The surface this antibody covers is mostly polar: the ends of two helices, a short stretch of strand, and neighbouring loops rich in arginine. It belongs to a YcfA-like protein from Alphaproteobacteria, and the binder is an Fv made of a heavy and a light variable domain. Every structure and every change in binding described here is a prediction, not a measurement.

Target sequence: MCALRTIRLIDRMRKNPQSDWKIDDVITVCREHGLQCQPPRGGGSHYKVAHDRIREIVTIPYKRPIKPVYIRKLVKLVDAVEGR

Starting Fv: VH: DVQLQESGPSLVKPSQTLSLTCSVTGDSITARYWSWIRKFPGNRLEYMGYVLYRGGAYYNPSLKSRISITRDTSKNQYYLDLNSVTTEDTATYYCANANLEYWGQGTLVTVSA VL: DIVLTQSPATLSVTPGNSVSLSCRASQSVDLYLHWYQQKSHESPRLLIKFAKTLESGIPSRFSGSGSGTDFTLSINSVETEDFGMYFCQQSFRGLRTFGGGTKLEIK

Backbone model:
């Protein structure tokens, strides 16, 4: 039984966007949900998160902890891809 | 540590349904979006579509609703069904995650009378 | 759909020489352009993501450049293991699409 895999990282983010989320968590969510997670260009500080089905692009700074407003934007993007 | 393995028939007759299975190990099938890709003779690659967490899918319009990608979470497998095949559907079929980072080894399917 | 046109279709090179492979998009894909290698009897292998970012485990003789519509994969000092097919792939808009490929072969 894969009990740890029944609770997706995105679901934990939705429930607790104020947790100590880090950029590696965002990258993992992107990989899991087919999102395009573009690292910063040059010395920039923001990742661009996009999906080929959703017009909006979410920009997320990588400084830990990632503020809840960005976690909620990531959750919204995933929900839009899934048709929620 | 994610591994994908395609399985299914290597020969399918025209007008039949081509059905393939991808078995996933090292990750839960519900944790990622999963895709099918095919490579035609002559080295042309085509992204066929991918299945979402909730079981919906996005498909290549060129397949004109002939395609269905589904999954069975209890078996940790996902499937390709391609209806009404012709010899032009002869290709090597790959399963992969939606972002094409992990690929199966591919399986050649020949459509021939 | 976004069409990716790769050129040349075939590139013959002597090992040790350097080459550049072109991928042009019919409309801007920003940096959402990725490069894959496929050797005979193998699955495609991701080399470069987001135009310029080298995938872990890929030799540094591979590099990518470009943005928008014009992209280049460069291989500095081609080795015998580098021969095979090279594909670009975009993930910006619509369903993901591949270029037609460039065959890199020994001269």
């Amino acid at each position: 039984m894969c009990a740890l895999r029944t609770i997706r990282l995105i679901d934990r983010m939705r429930k607790n966007p104020q947790s100590d989320w880090k950029i590696d968590d965002v990258i993992t969510v992107c990989r899991e949900h087919g999102l395009q997670c573009q690292p910063p260009r040059g010395g920039g500080s923001h990742y661009k998160v996009a999906h080929d089905r959703i017009r909006e692009i979410v920009t997320i700074p990588y400084k830990r902890p990632i503020k809840p407003v960005y976690i909620r934007k990531l959750v919204k993007l995933v929900d839009a891809v899934e048709g929620r | 540590d994610v591994q994908l393995q395609e399985s299914g028939p290597s020969l399918v007759k025209p007008s039949q349904t081509l059905s393939l299975t991808c078995s996933v190990t090292g990750d839960s099938i519900t944790a990622r979006y999963w895709s099918w890709i095919r490579k035609f003779p002559g080295n042309r690659l085509e992204y066929m579509g991918y299945v979402l967490y909730r079981g919906g899918a996005y498909y290549n319009p060129s397949l004109k609703s002939r395609i269905s990608i589904t999954r069975d979470t209890s078996k940790n497998q996902y499937y390709l069904d391609l209806n009404s095949v012709t010899t032009e559907d002869t290709a090597t079929y790959y399963c992969a995650n939606a972002n094409l980072e992990y690929w199966g080894q591919g399986t050649l399917v020949t459509v021939s009378a | 759909d976004i069409v990716l046109t790769q050129s040349p279709a075939t590139l013959s090179v002597t090992p040790g020489n350097s080459v550049s492979l072109s991928c042009r998009a019919s409309q801007s894909v920003d940096l959402y352009l990725h490069w894959y290698q496929q050797k005979s009897h193998e699955s495609p292998r991701l080399l470069i993501k987001f135009a310029k970012t080298l995938e872990s485990g890929i030799p540094s003789r591979f590099s990518g450049s470009g943005s928008g519509t014009d992209f280049t994969l460069s291989i500095n000092s081609v080795e015998t293991e580098d021969f095979g097919m090279y594909f670009c792939q975009q993930s910006f808009r619509g369903l993901r699409t591949f270029g037609g490929g460039t065959k890199l072969e020994i001269k």

Residues are numbered sequentially along each chain, not by an antibody scheme. Those marked heavy or light belong to the binder, and the rest belong to the target. Each round makes one replacement in the template, the best design so far, which at first is the starting Fv.

Problem 1. Hypothetically, would changing light Arg93 to Leu make the antibody a worse binder or a better one?

Solution. Far worse, by prediction, so the template stands. Light Arg93, in CDR-L3, only grazes the target around His51, Asp52 and Arg55. The leucine variant yields no reliable model of the complex. Such faint contacts do not explain so large a loss, though the arginine may help shape its own loop.

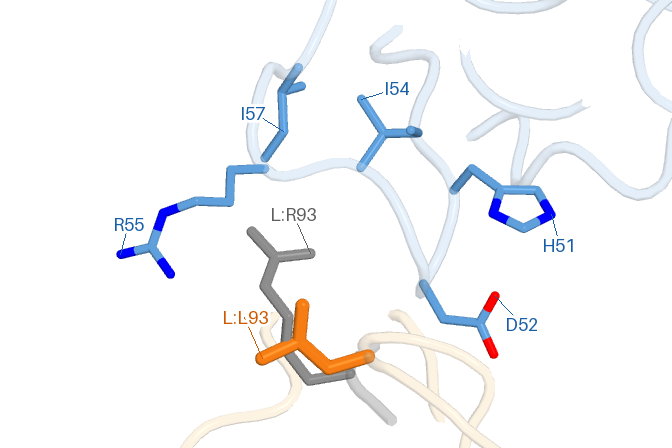
Light Arg93 to Leu, laid onto the template's pose near His51, Asp52 and Arg55, with the old side chain gray, the new one orange and target residues blue. The close-ups each come from a single predicted structure, whose polar contacts are dashed; only those that persist from model to model count as bonds in the text.

Problem 2. Determine whether predicted binding rises after heavy Tyr33 is changed to Asn.

Solution. No, it falls steeply, and the replacement is dropped. Heavy Tyr33, in CDR-H1, makes a backbone-to-backbone hydrogen bond with Glu32, rests against His33, Val81 and Glu82, and hydrogen bonds to Glu82. With asparagine, the antibody cannot be placed with confidence. A polar amide may sit poorly between these helix ends, but the cause is uncertain.

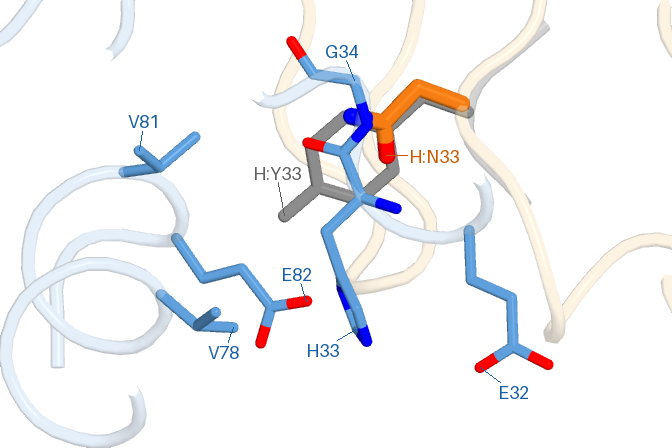
Heavy Tyr33 to Asn, overlaid on the template's pose beside Glu32, His33, Val81 and Glu82.

Problem 3. Would light Leu31 to Asp help or hurt the modelled interaction with the target?

Solution. It would hurt badly, so leucine stays. Light Leu31, in CDR-L1, lies against Gln38 and Arg41, whereas the aspartate variant has no trustworthy pose. An acid near Arg41 might seem attractive, but the leucine probably covers the nonpolar stems of those side chains, which a short, charged group does poorly.

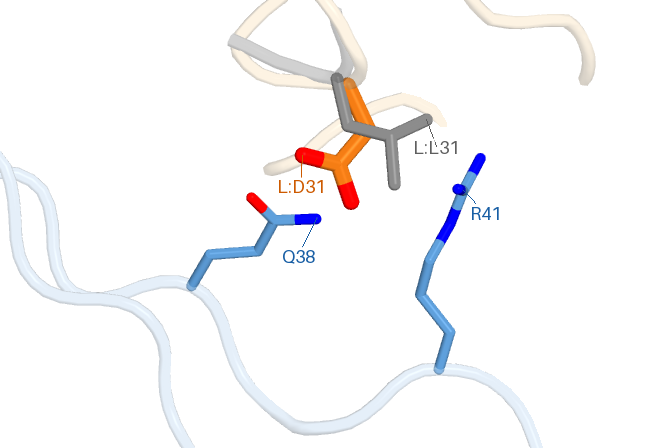
Light Leu31 to Asp, overlaid on the template's pose beside Gln38 and Arg41.

Problem 4. Would the heavy Arg54 to Trp variant be preferred over the template for engaging the target?

Solution. No, the template is predicted to bind far better and is retained. Heavy Arg54, in CDR-H2, leans on Arg84 despite their shared positive charge. Tryptophan removes that repulsion, yet no dependable complex emerges. A large, rigid ring may not fit where a flexible chain does.

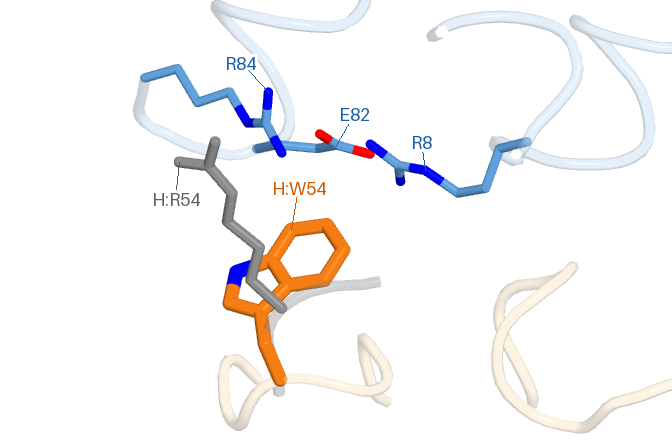
Heavy Arg54 to Trp, shown with Arg8, Glu82 and Arg84.

Problem 5. What is the expected binding outcome of heavy Tyr58 to Arg?

Solution. Probably much diminished binding, which leaves the template unchanged. Heavy Tyr58, in CDR-H2, sets its ring against Arg53 and hydrogen bonds to the backbone of Val81. The arginine variant finds no convincing pose. It plausibly gives up both interactions while bringing a positive charge up to Arg53.

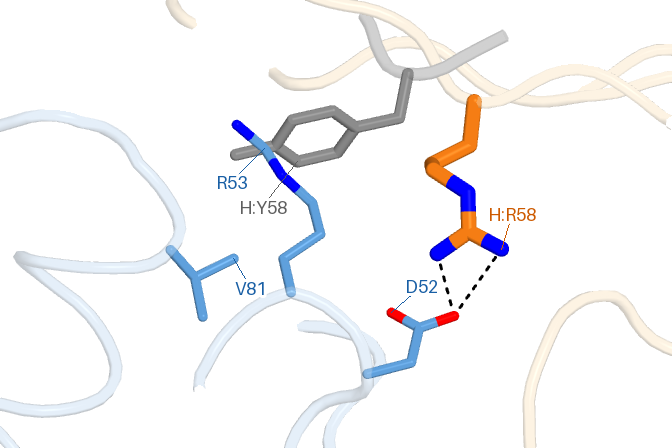
Heavy Tyr58 to Arg, shown with Asp52, Arg53 and Val81.

Problem 6. Hypothetically, would light Ser91 to Thr make the antibody worse or better at binding?

Solution. Better, in the prediction, and this variant becomes the template. At this CDR-L3 position, both serine and threonine touch Gln36 and hydrogen bond to it. The differences lie elsewhere: new hydrogen bonds join light Gly94 to Asp52 through their backbones, light Arg96 to His51, and heavy Tyr33 to His33, while heavy Tyr53 loses contact with Glu82. Threonine keeps the hydroxyl, and its extra methyl may steady the loop against the target.

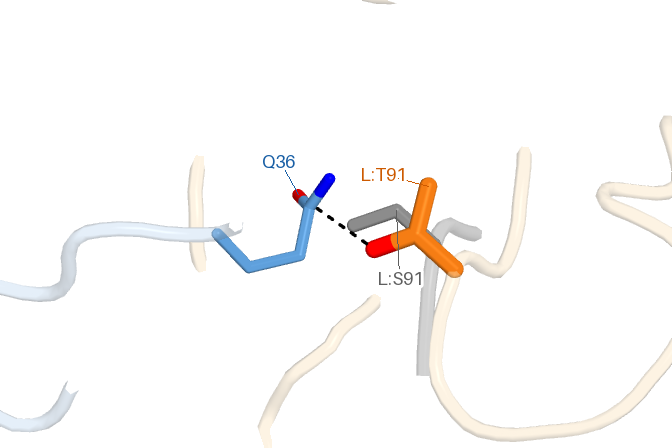
Light Ser91 to Thr, shown with Gln36.

Problem 7. Determine whether modelled binding rises when light Tyr32 becomes Trp.

Solution. No, it falls, and tyrosine is kept. Light Tyr32, in CDR-L1, sits on Gln36 and Ala50. Tryptophan keeps those contacts, reaches Gln38 and Lys48, and hydrogen bonds to Gln38. Light Asp30 also gains a salt bridge with Lys48, and heavy Leu52 meets Val81. However, packing is lost between heavy Tyr33 and Glu82, heavy Glu101 and Arg31, and light Phe50 and Gln36. The larger ring may win local contacts at the expense of the overall fit.

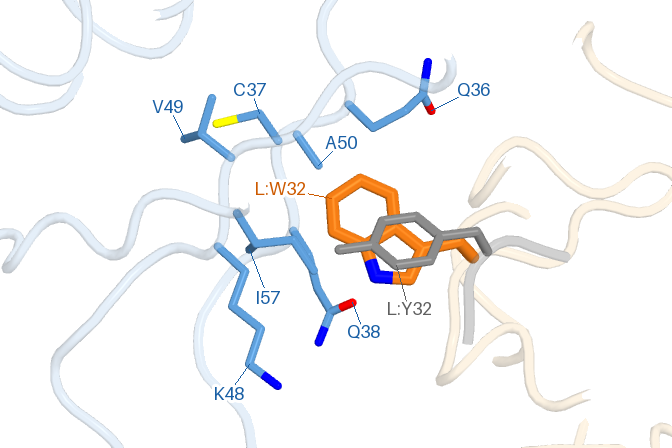
Light Tyr32 to Trp, shown with Gln36, Gln38, Lys48 and Ala50.

Problem 8. Is light Arg96 to Lys expected to help or hurt the interaction?

Solution. It is expected to hurt severely and is not adopted. Light Arg96, in CDR-L3, forms a salt bridge with Asp52 and hydrogen bonds to His51 and the backbone of Gly34. Lysine keeps the charge but gives no credible pose. Arginine's broad guanidinium group can serve several partners at once, which lysine's single amino group probably cannot match here.

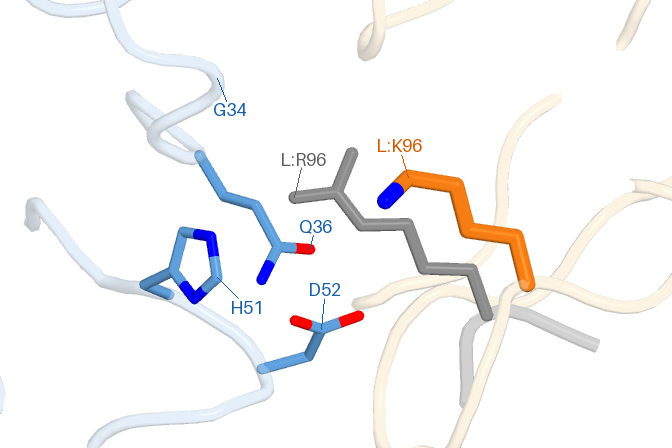
Light Arg96 to Lys, shown with Gly34, His51 and Asp52.

Problem 9. Would the heavy Arg32 to Gln variant be favored over the template for engaging the target?

Solution. Yes, it is predicted to bind better and takes over as the template. Heavy Arg32, in CDR-H1, lies on Glu32 but holds its charge close to the equally positive Arg31. Glutamine preserves the contact with Glu32 without that repulsion, which is the likely benefit. The gain comes even though light Arg96 loses its hydrogen bond to His51.

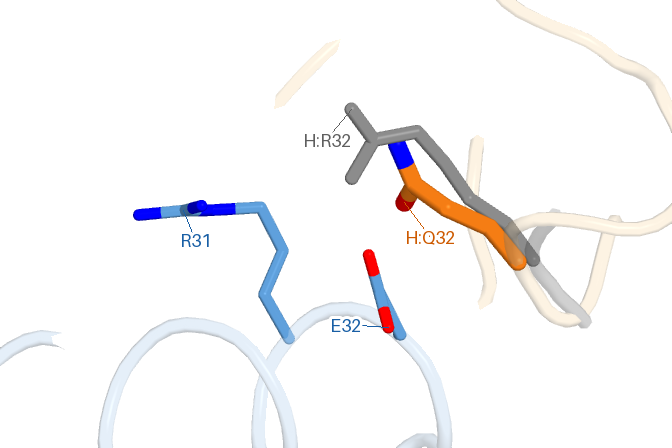
Heavy Arg32 to Gln, shown with Arg31 and Glu32.

Problem 10. What binding outcome is expected from heavy Ala31 to Ser?

Solution. Probably diminished binding, so alanine remains. Either residue at this CDR-H1 position merely brushes Glu32, and the added hydroxyl finds no partner on the target. Farther away, heavy Tyr50 gains a hydrogen bond to Arg53, while heavy Tyr58 loses its bond to the Val81 backbone. That exchange may be unfavorable, but the local contacts do not explain it.

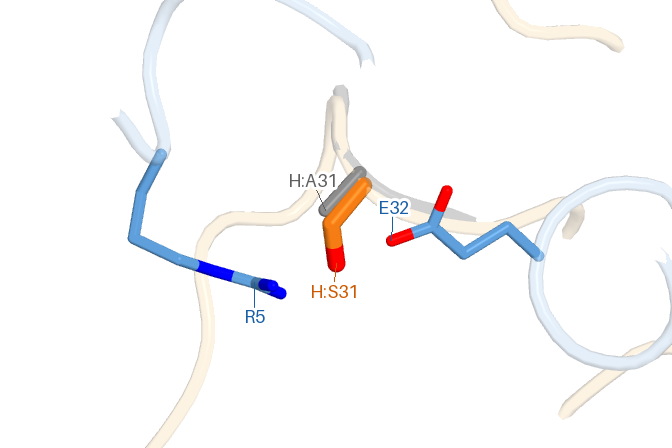
Heavy Ala31 to Ser, shown with Arg5 and Glu32.

Problem 11. Hypothetically, would binding be worse or better with light Thr53 changed to Ile?

Solution. Better, as computed, and the replacement joins the template. Light Thr53, in CDR-L2, hardly reaches Pro39, whereas isoleucine packs against it. No other contact changes. A longer, nonpolar side chain seems a natural partner for proline's hydrocarbon ring, which light Phe50 also touches.

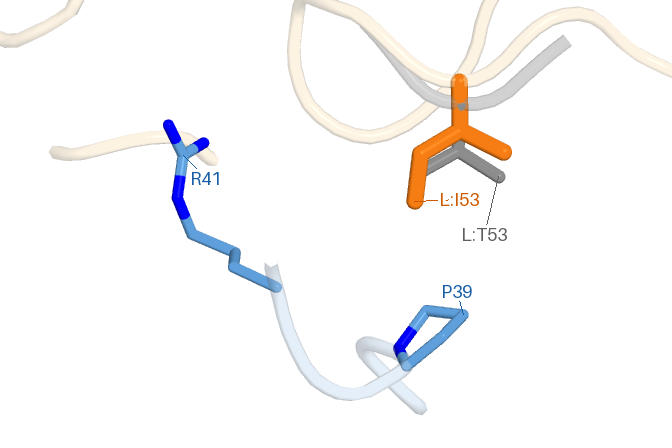
Light Thr53 to Ile, shown with Pro39 and Arg41.

Problem 12. Determine whether predicted binding rises after light Tyr32 to Trp is made in the present template.

Solution. No, it falls sharply, and tyrosine again stays. Like tyrosine, tryptophan rests on Gln36 and Ala50. It adds a hydrogen bond to Gln38, and heavy Glu101 gains a salt bridge with Arg31. These contacts do not account for the decline. With round 7, the result suggests that the bulkier ring suits this site poorly despite its extra bond.

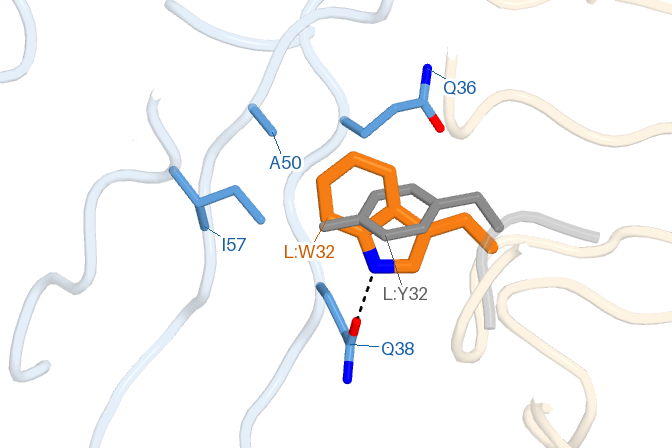
Light Tyr32 to Trp, shown with Gln36, Gln38 and Ala50.

Problem 13. Would heavy Tyr58 to Phe help or hurt the predicted interaction?

Solution. It would hurt, so the template is unchanged. Phenylalanine still lies against Arg53 but lacks the hydroxyl that bonds to the backbone of Val81. Since no other contact changes, that bond appears to matter. The predicted loss is milder than with arginine in round 5, consistent with the ring also contributing.

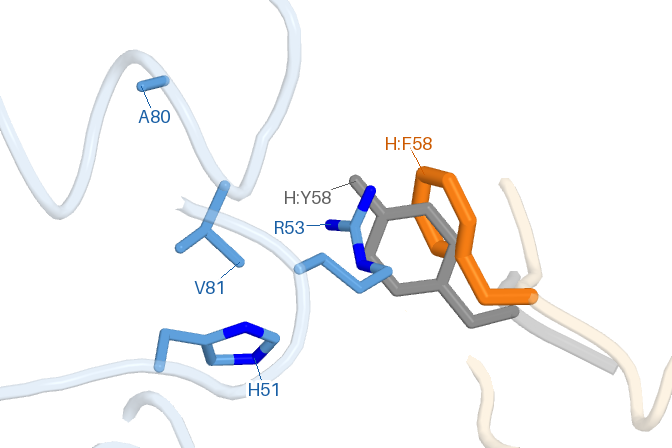
Heavy Tyr58 to Phe, shown with Arg53 and Val81.

Problem 14. Would the light Arg96 to Leu variant be preferred to the template for engaging the target?

Solution. No, the template binds far better in the model and is kept. Arginine bonds to the Gly34 backbone and pairs with Asp52, whereas leucine only skims Asp52. Hydrogen bonds from heavy Tyr58 to Val81 and heavy Asn99 to Gln36 also disappear. Heavy Tyr50 gains a bond to Arg53, and heavy Glu101 trades packing on Arg31 for a salt bridge, but these evidently do not compensate. With round 8, this points to a need for the guanidinium group itself.

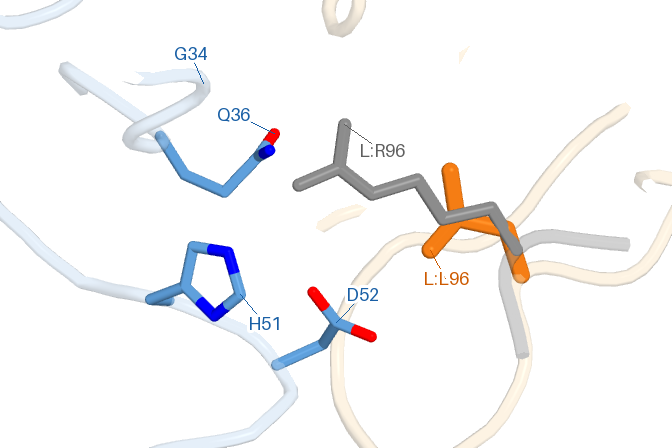
Light Arg96 to Leu, shown with Gly34, Gln36 and Asp52.

Problem 15. What is the expected effect on binding of heavy Tyr33 to Ala?

Solution. Probably little change, so the template keeps its place. Tyrosine hydrogen bonds to Glu32, His33 and Glu82 and packs against Val81, while alanine only grazes the stretch from Arg31 to Gly34. Heavy Asn99 also loses contacts with Gly34 and Gln36. Other shifts may compensate: heavy Leu52 reaches Val81, heavy Arg54 gains a backbone hydrogen bond with Glu82, and heavy Gln32 moves from Glu32 to Arg31. The ring therefore looks dispensable here, and round 2 may reflect something particular to asparagine or to the earlier template.

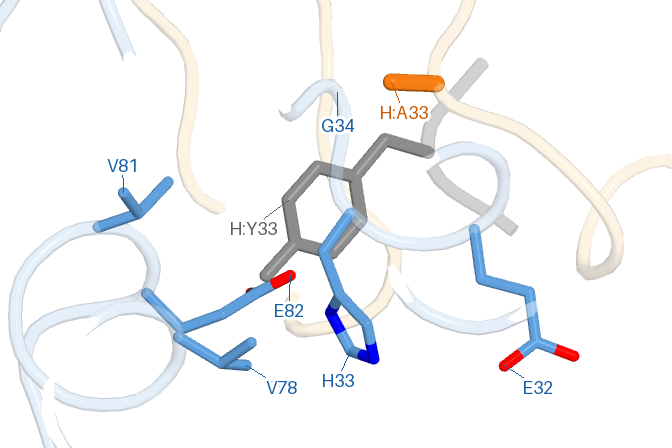
Heavy Tyr33 to Ala, shown with Glu32, His33, Val81 and Glu82.

The best design is the template from round 11, carrying light Ser91 to Thr, heavy Arg32 to Gln and light Thr53 to Ile. It is predicted to bind far better than the starting Fv, and its modelled interface is moderately confident.

Final Fv: VH: DVQLQESGPSLVKPSQTLSLTCSVTGDSITAQYWSWIRKFPGNRLEYMGYVLYRGGAYYNPSLKSRISITRDTSKNQYYLDLNSVTTEDTATYYCANANLEYWGQGTLVTVSA VL: DIVLTQSPATLSVTPGNSVSLSCRASQSVDLYLHWYQQKSHESPRLLIKFAKILESGIPSRFSGSGSGTDFTLSINSVETEDFGMYFCQQTFRGLRTFGGGTKLEIK

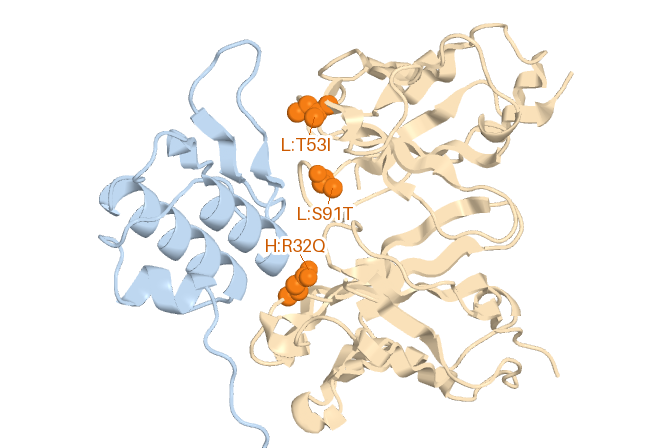
The whole final complex, with the target pale blue, the binder pale orange, and side chains that differ from the start as orange spheres.

For this target, the predictions favor arginine at light 96 to link Gly34 and Asp52, and tyrosine at heavy 58 to cover Arg53 and bond to the Val81 backbone. Around Gln36, which heavy Asn99 and light Phe50 also contact, they favor threonine at light 91 and tyrosine at light 32. Near Arg41 and Pro39 they favor nonpolar side chains, namely leucine at light 31 and isoleucine at light 53. Beside Arg31, neutral glutamine at heavy 32 is preferred to arginine.

They disfavor tryptophan at light 32 or heavy 54, aspartate at light 31, serine at heavy 31, and asparagine at heavy 33, although that position tolerates alanine. Light Arg93 is also best retained, for all its slight contact. Overall, the predictions reward small refinements that preserve the central hydrogen bonds, and extra contacts alone do not ensure a gain.